# Changes to a minibinder against a Stomatobaculum UPF0102 protein

The target was the UPF0102 protein HMPREF9623_00101 from Stomatobaculum.

Target sequence: MRRQSTRDIGARYEEKAAAYLSAAGIEILARNFYCRGGEIDLIGSDGRYLIFFEVKYRSSKKDGLPFSAIGSVKRRRLFLAARQYLYRQHLPENTPVRFDAVGILGEELIWLRDAFRETRL

Starting binder sequence: MKGFDYKGMLSLFSPEELNEIAEVVQERLQRVDPGATADSVLAALLIALMVMQKHGLRTREDFIRMIENPESPPGRELARRVREEVIDQ

Predicted starting complex, target first:
Amino acid sequence: MRRQSTRDIGARYEEKAAAYLSAAGIEILARNFYCRGGEIDLIGSDGRYLIFFEVKYRSSKKDGLPFSAIGSVKRRRLFLAARQYLYRQHLPENTPVRFDAVGILGEELIWLRDAFRETRL
Amino acid sequence: MKGFDYKGMLSLFSPEELNEIAEVVQERLQRVDPGATADSVLAALLIALMVMQKHGLRTREDFIRMIENPESPPGRELARRVREEVIDQ
């Protein structure tokens, strides 16, 4: 019986995202960074920014419109993990950083630059 | 019951064209909803493709025309659905 679990599919797409970003000139620094209260799928650099990536996989199996209802809660966890990464790497808090996403729609990869913004000023 | 064939719609565009379309969607959505997330942008992109399919639109130029003509039937439907399904959620 051949069946891919959701976790297996996610790991494969994260690997594809890393390869895609690397081919586009991003140096991949870390994968699956975890800390208390947070996680980041990929961390890389374009030589100017330290970039924290979230990989979003979507499938249209049910109603033709993929969805993810977890964005706001996960966004806070991303920000917390980014701060912890800076601390652990002994990098200044004013290090230039950016939060990007790689969206995967079927077999297509879409790089969304600056995709996570503060909802409050 | 024929639904949205998003894989068929995605196949109409090169990866470069698709990323250009996504960038336009991101810019427009973030302008009207500063709190938009990556999930919001992807959802809005898929709604745009769905509206395009419904109206027989198939090219990057069709997408641009739809976006630039919000009073056209596809432009109006896109604006309504994004407002209701992405922004007001």

Nothing was measured in a lab, so every structure and every outcome here is a computational prediction.

## Helix 2 and the target backbone

Design 1 changed Gln30→Asn in the starting binder, which served as the first reference. With this change applied, predicted binding was greatly reduced. Gln30, in helix 2, had hydrogen-bonded to the backbone of target Asp114, and the variant could not be placed reliably. Asparagine keeps the amide but is one carbon shorter, so it may have lacked the reach.

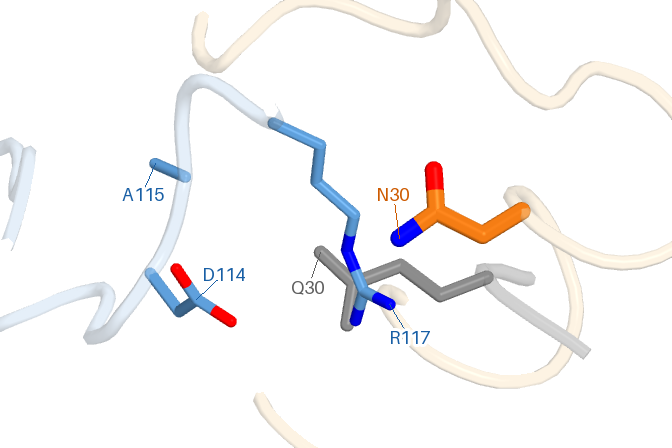
Gln30→Asn, with the old side chain in gray, the new one in orange, and target Asp114, Ala115 and Arg117 in blue. These views use one predicted model apiece and draw its polar contacts as dashes; the discussion ignores those that don't recur across predictions.

In design 2, Asn19→Ile sharply lowered computed binding. Asn19, also in helix 2, had hydrogen-bonded to the backbone of target strand residues Leu109 and Trp111 while resting against target Ile110. No dependable complex emerged. Isoleucine's side chain cannot form hydrogen bonds, which probably left that backbone without a partner.

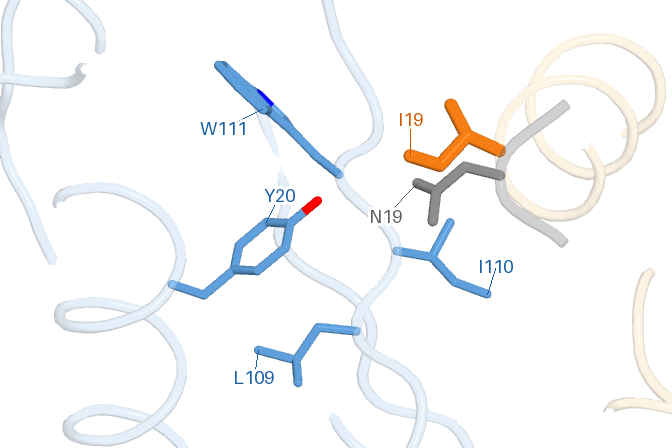
Asn19→Ile beside target Leu109, Ile110 and Trp111.

## Helix 3 and the loop before it

Design 3 combined Ala38→Ile and Leu42→Gln in helix 3, and its predicted binding fell far short of the reference. Ala38 had sat against target Phe116, and Leu42 against target Gly103 and Leu112. The new arrangement was uncertain. Isoleucine may have crowded the aromatic ring, or glutamine may have brought a polar group into a nonpolar contact.

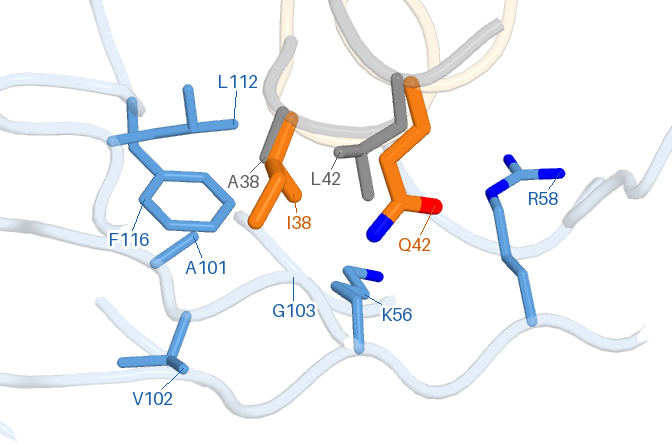
Leu42→Gln and Ala38→Ile, overlaid on the reference pose, with target Gly103, Leu112 and Phe116.

With Gly35→Ile and Leu42→Asp applied in design 4, expected binding was much reduced, and no convincing pose remained. Gly35, in a binder loop, had only grazed target Arg75. A carboxylate would be costly to bury where Leu42 had met target Gly103 and Leu112, although replacing a flexible glycine could also have strained the loop.

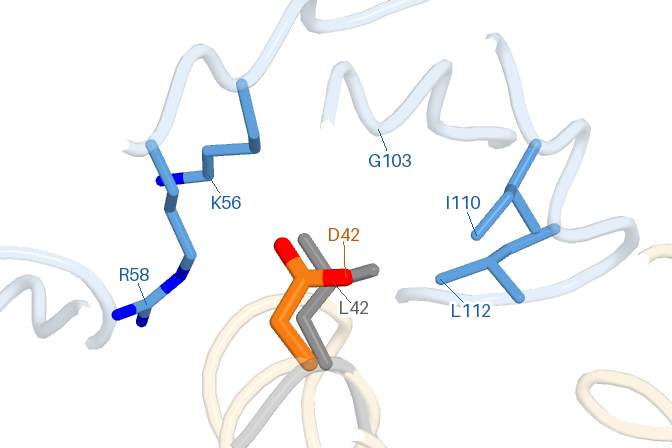
Leu42→Asp, overlaid on the reference pose, near target Lys56, Gly103 and Leu112.

In design 5, Asp39→Ala raised predicted binding. Asp39, in helix 3, had formed a salt bridge with target Lys56 and touched target Ser68. Alanine instead lay against target Phe67, and binder Leu42 gained contact with target Ile110. The nonpolar packing apparently outweighed the salt bridge, whose partners pay a price for shedding water. This design became the reference.

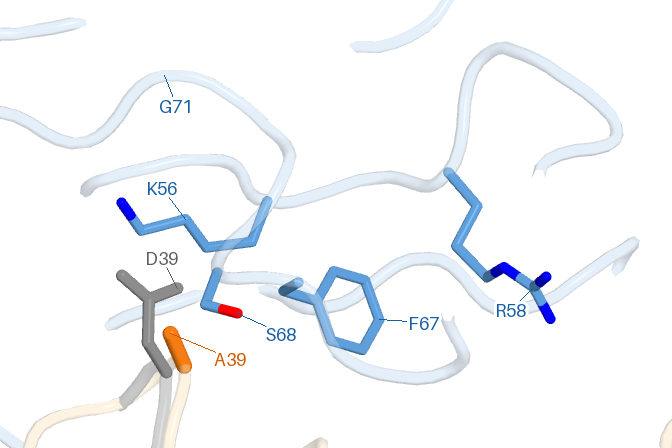
Asp39→Ala among target Lys56, Phe67 and Ser68.

## Helix 2 and its neighbors

Design 6 repeated Asn19→Ile, now alongside Ala39, and its computed binding badly underperformed the reference. Binder Asn19 had still been bonded to the backbone of target Leu109 and Trp111, and the variant had no trustworthy placement. The same result in a second background suggested that this site needed a hydrogen-bonding side chain.

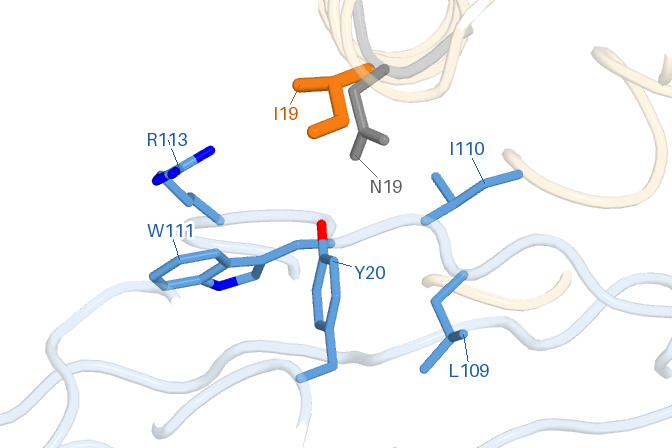
Asn19→Ile, overlaid on the reference pose, with target Leu109, Trp111 and Arg113.

With Gln30→Arg applied in design 7, predicted binding was reduced. In the reference, Gln30 had hydrogen-bonded to target Arg117. Arginine bonded to the backbone of target Asp114 and Ala115, and binder Ala43 and Ile47 picked up target Leu65. However, binder Asn19 lost its bond to the backbone of target Leu109. That loss, or a positive charge near target Arg117, may have outweighed the gains.

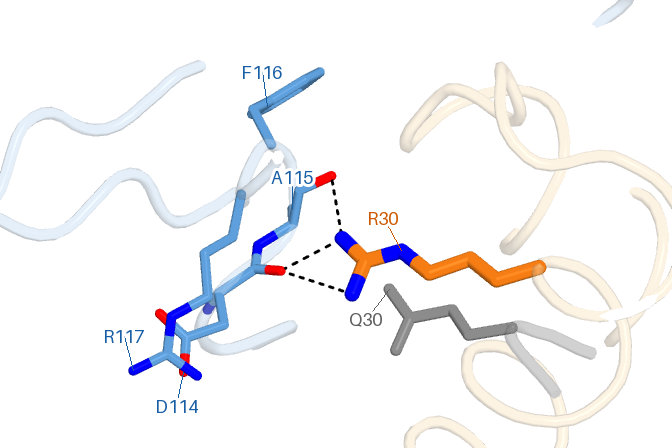
Gln30→Arg beside target Asp114, Ala115 and Arg117.

In design 8, Glu17→Leu and Leu45→Tyr lowered modelled binding steeply. Glu17, in helix 2, had made no lasting contact, while Leu45, in helix 3, had brushed target Leu105 and Ile110. Tyrosine may have been too bulky there, but such light contacts and an unresolved new pose explained little.

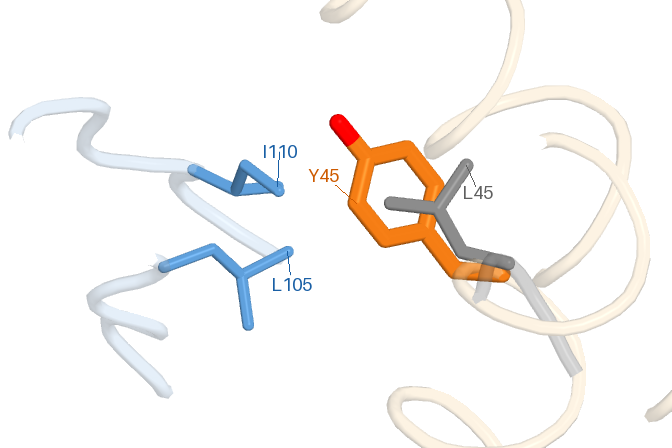
Leu45→Tyr, overlaid on the reference pose, near target Leu105 and Ile110.

Design 9 carried Lys7→Ser in helix 1 and Gln26→Ser in helix 2, and its predicted binding underperformed the reference. Lys7 had scarcely reached target Gly106, whereas Ser7 hydrogen-bonded to target Glu108. Gln26 had lain against target Leu112 and bonded to the backbone of target Arg113, whereas Ser26 bonded to that of target Ala115.

The whole binder shifted. Its Leu10 traded target Leu105 and Glu108 for Ile110, and its Leu18 also left target Glu108. A new salt bridge from binder Glu23 to target Arg117 and contact between binder Ala39 and target Lys56 evidently did not compensate.

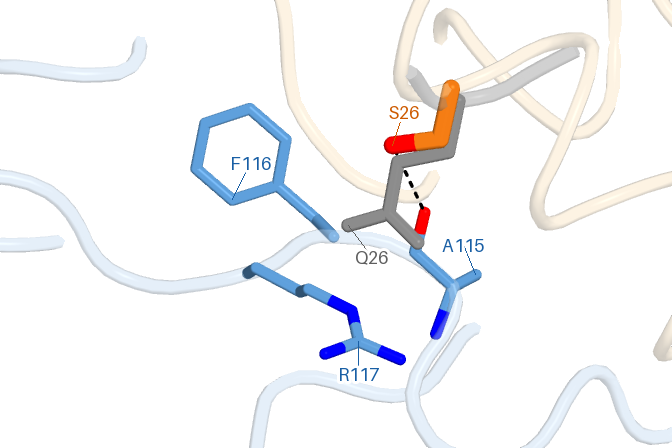
Gln26→Ser, with the reference binder overlaid on the new pose, near target Ala115, Phe116 and Arg117.

With Gln30→Asn and Ala43→Phe applied in design 10, expected binding was greatly reduced, and the binder's position became uncertain. Gln30 had bonded to target Arg117, and Ala43, in helix 3, had rested on target Pro66. Phenylalanine may have overfilled that space, but Asn30 alone had already been damaging in the starting binder, so the ring could not be singled out.

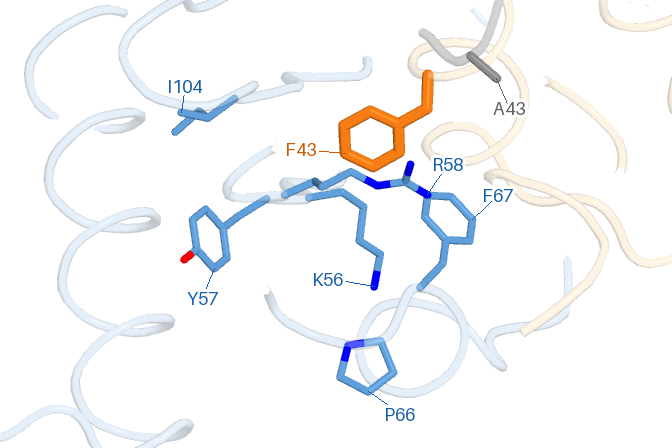
Ala43→Phe near target Arg58, Pro66 and Phe67.

In design 11, Leu10→Ile and Pro34→Tyr cut computed binding severely, leaving no reliable complex. Leu10, in helix 1, had packed against target Leu105 and Glu108, while the binder's loop residue Pro34 had skimmed target Arg75. Isoleucine branches closer to the backbone than leucine and may have fitted poorly, or losing proline may have loosened the loop.

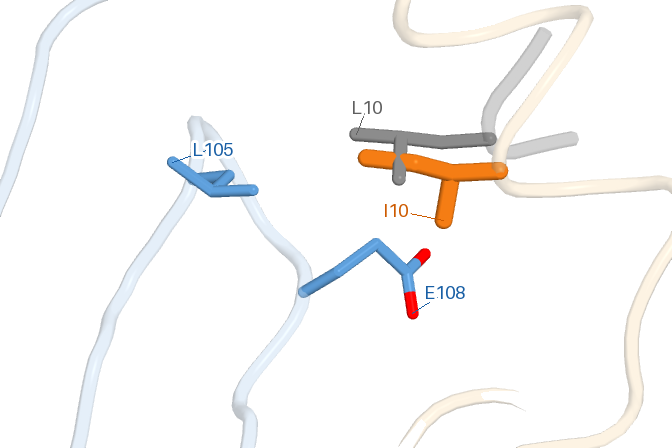
Leu10→Ile beside target Leu105 and Glu108.

Design 12, the Asn19→Trp variant, trailed far behind the reference in predicted binding. Its pose could not be established. Tryptophan can donate a hydrogen bond, but its large ring lacks the amide's acceptor and probably could not reproduce the bonding to the backbone of target Leu109 and Trp111.

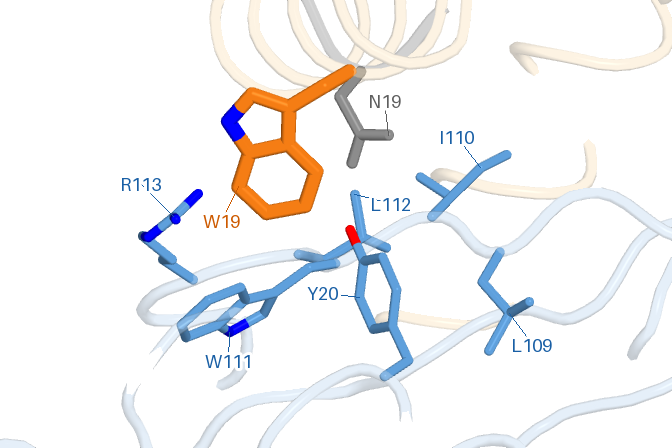
Asn19→Trp, overlaid on the reference pose, with target Tyr20, Leu109 and Trp111.

## The binder's C-terminus and nonpolar contacts

With Gln89→Phe applied at the binder's C-terminus in design 13, modelled binding was reduced. Neither side chain touched the target consistently, and binder Ala43 gained contact with target Phe67. The contacts did not explain the decline.

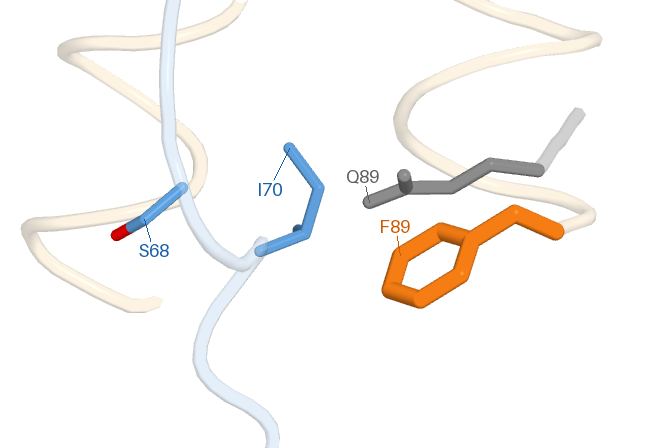
Gln89→Phe with target Ser68 and Ile70.

In design 14, Ala22→Tyr and Leu46→Ile strongly lowered predicted binding, and no credible pose was found. Ala22, in helix 2, had lightly touched target Ile110 and Leu112, and Leu46, in helix 3, had nestled against target Phe67 and Leu105. Tyrosine might have wedged the surfaces apart, or isoleucine might have mismatched a surface that suited leucine.

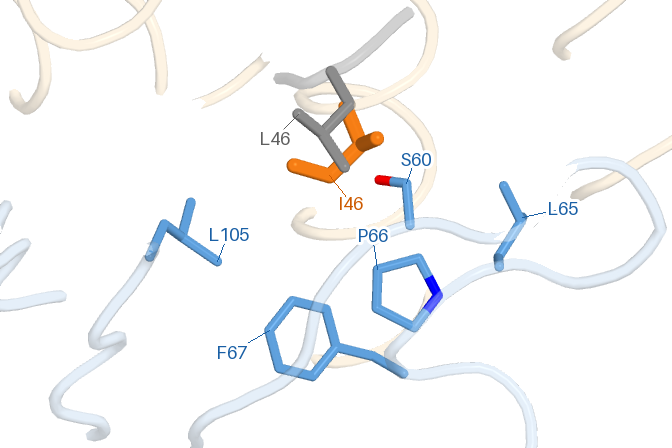
Leu46→Ile among target Leu65, Phe67 and Leu105.

Design 15, the Leu18→Arg variant, greatly underperformed the reference in computed binding. Leu18, in helix 2, had lain against target Glu108 and Ile110, and the variant gave no clear placement. Although arginine could in principle pair with that glutamate, compact nonpolar packing seemed to matter more.

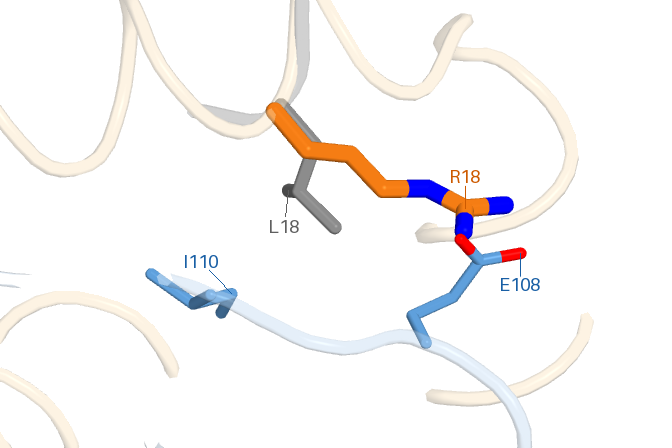
Leu18→Arg, overlaid on the reference pose, beside target Glu108 and Ile110.

With Ala39→Leu applied in design 16, predicted binding was heavily reduced. Ala39 had sat against target Phe67, whereas the leucine variant could not be positioned with confidence. Both alanine and aspartate had been accommodated here, so leucine's nonpolar bulk was a plausible problem.

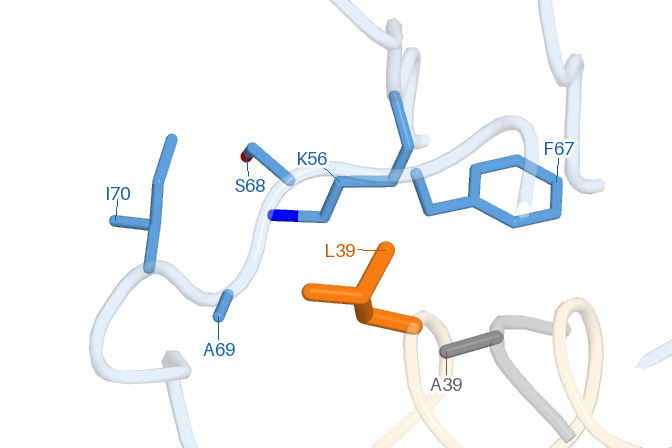
Ala39→Leu near target Lys56, Phe67 and Ile70.

## Polar and charged sites on the target

In design 17, Asn19→Gln and Gln30→Arg together raised predicted binding. Asn19 had bonded to the backbone of target Leu109 and Trp111, while Gln19 kept the Trp111 bond and also packed against that residue. Arg30 replaced glutamine's bond to target Arg117 with bonds to the backbone of target Asp114 and Ala115. It also leaned on that alanine, despite lying near the like charge of target Arg117. Binder Ala22 gained contact with target Ile110 as binder Leu42 lost it, and binder Glu23 formed a salt bridge with target Arg113.

This design differed from design 7 only by Gln19, so glutamine helped when Arg30 was present, though it was never tried alone. Its longer amide may have let both positions reach the target backbone comfortably. Both changes joined Ala39 in the new reference.

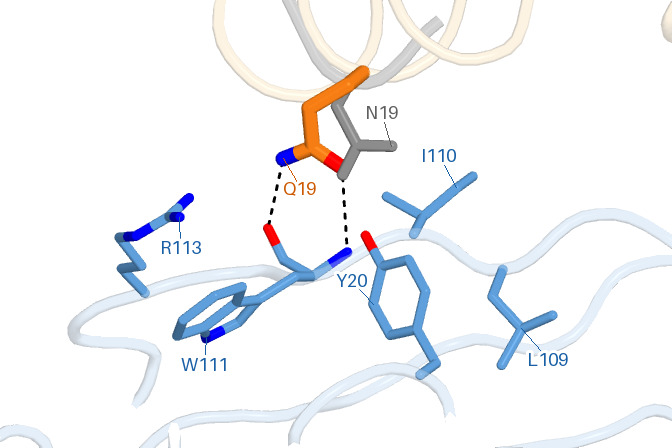
Asn19→Gln beside target Leu109, Trp111 and Arg113.

Design 18 paired Thr37→Asp with Ala39→Asp, and its predicted binding outperformed the reference. Thr37, in the loop before helix 3, and Ala39 had both rested on target Ile70. Asp37 formed a salt bridge with target Arg75 and lay against target Phe116, while Asp39 packed against target Lys56 and restored the original salt bridge. Binder Ala38 gained a backbone-to-backbone hydrogen bond with target Ala115.

Removing Asp39 had helped in design 5, so its value may depend on its neighbors, or Asp37 may have outweighed its cost. Neither change was tested alone in this background, and both were kept.

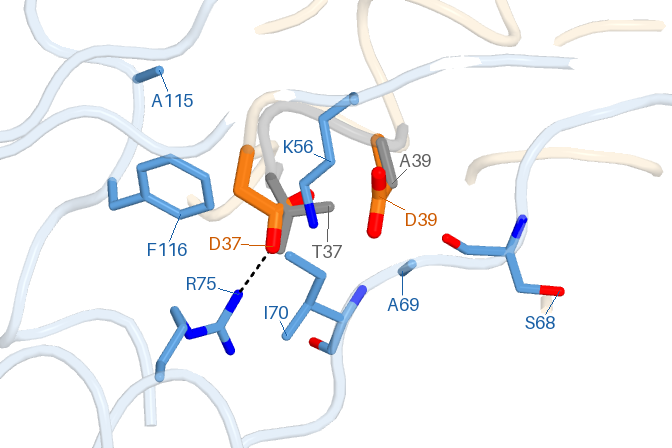
Ala39→Asp and Thr37→Asp among target Lys56, Ile70, Arg75 and Phe116.

## The whole interface

Design 18 was the best overall, with predicted binding far better than that of the starting binder. It carried Asn19→Gln, Gln30→Arg and Thr37→Asp, with position 39 back at its original aspartate.

Final binder sequence: MKGFDYKGMLSLFSPEELQEIAEVVQERLRRVDPGADADSVLAALLIALMVMQKHGLRTREDFIRMIENPESPPGRELARRVREEVIDQ

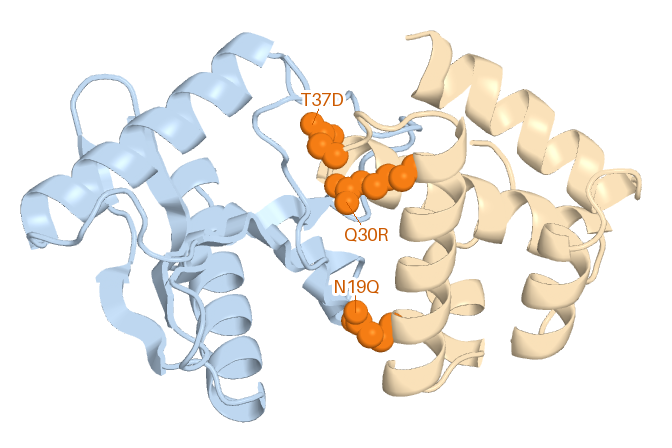
The final complex, with the target in pale blue, the binder in pale orange, and the changed side chains Gln19, Arg30 and Asp37 as orange spheres.

The predictions favored long hydrogen-bonding side chains along helix 2, directed at the target's backbone: binder Gln19 to target Trp111, binder Gln26 to target Arg113, and binder Arg30 to target Asp114 and Ala115. Position 19 accepted only amides among the residues tried, and Arg30 was favored only alongside Gln19. Acidic binder residues Glu23, Asp37 and Asp39 met target Arg113, Arg75 and Lys56, respectively, although alanine had been preferred at 39 in the starting background.

They also favored keeping the nonpolar face. Binder Tyr6, Leu10, Leu18, Val41, Leu42 and Leu46 covered a target surface that included Phe67, Gly103, Leu105, Ile110 and Leu112, with small alanines at binder positions 22, 38 and 43 completing the fit.

The clearest things to avoid, each predicted to be very damaging on its own, were isoleucine or tryptophan at binder position 19, asparagine at 30, arginine at 18 and leucine at 39. Enlarging the interface alanines, making Leu42 polar, shortening Gln26, or swapping Leu10 or Leu46 for isoleucine also looked unfavorable, but that evidence came only from paired changes.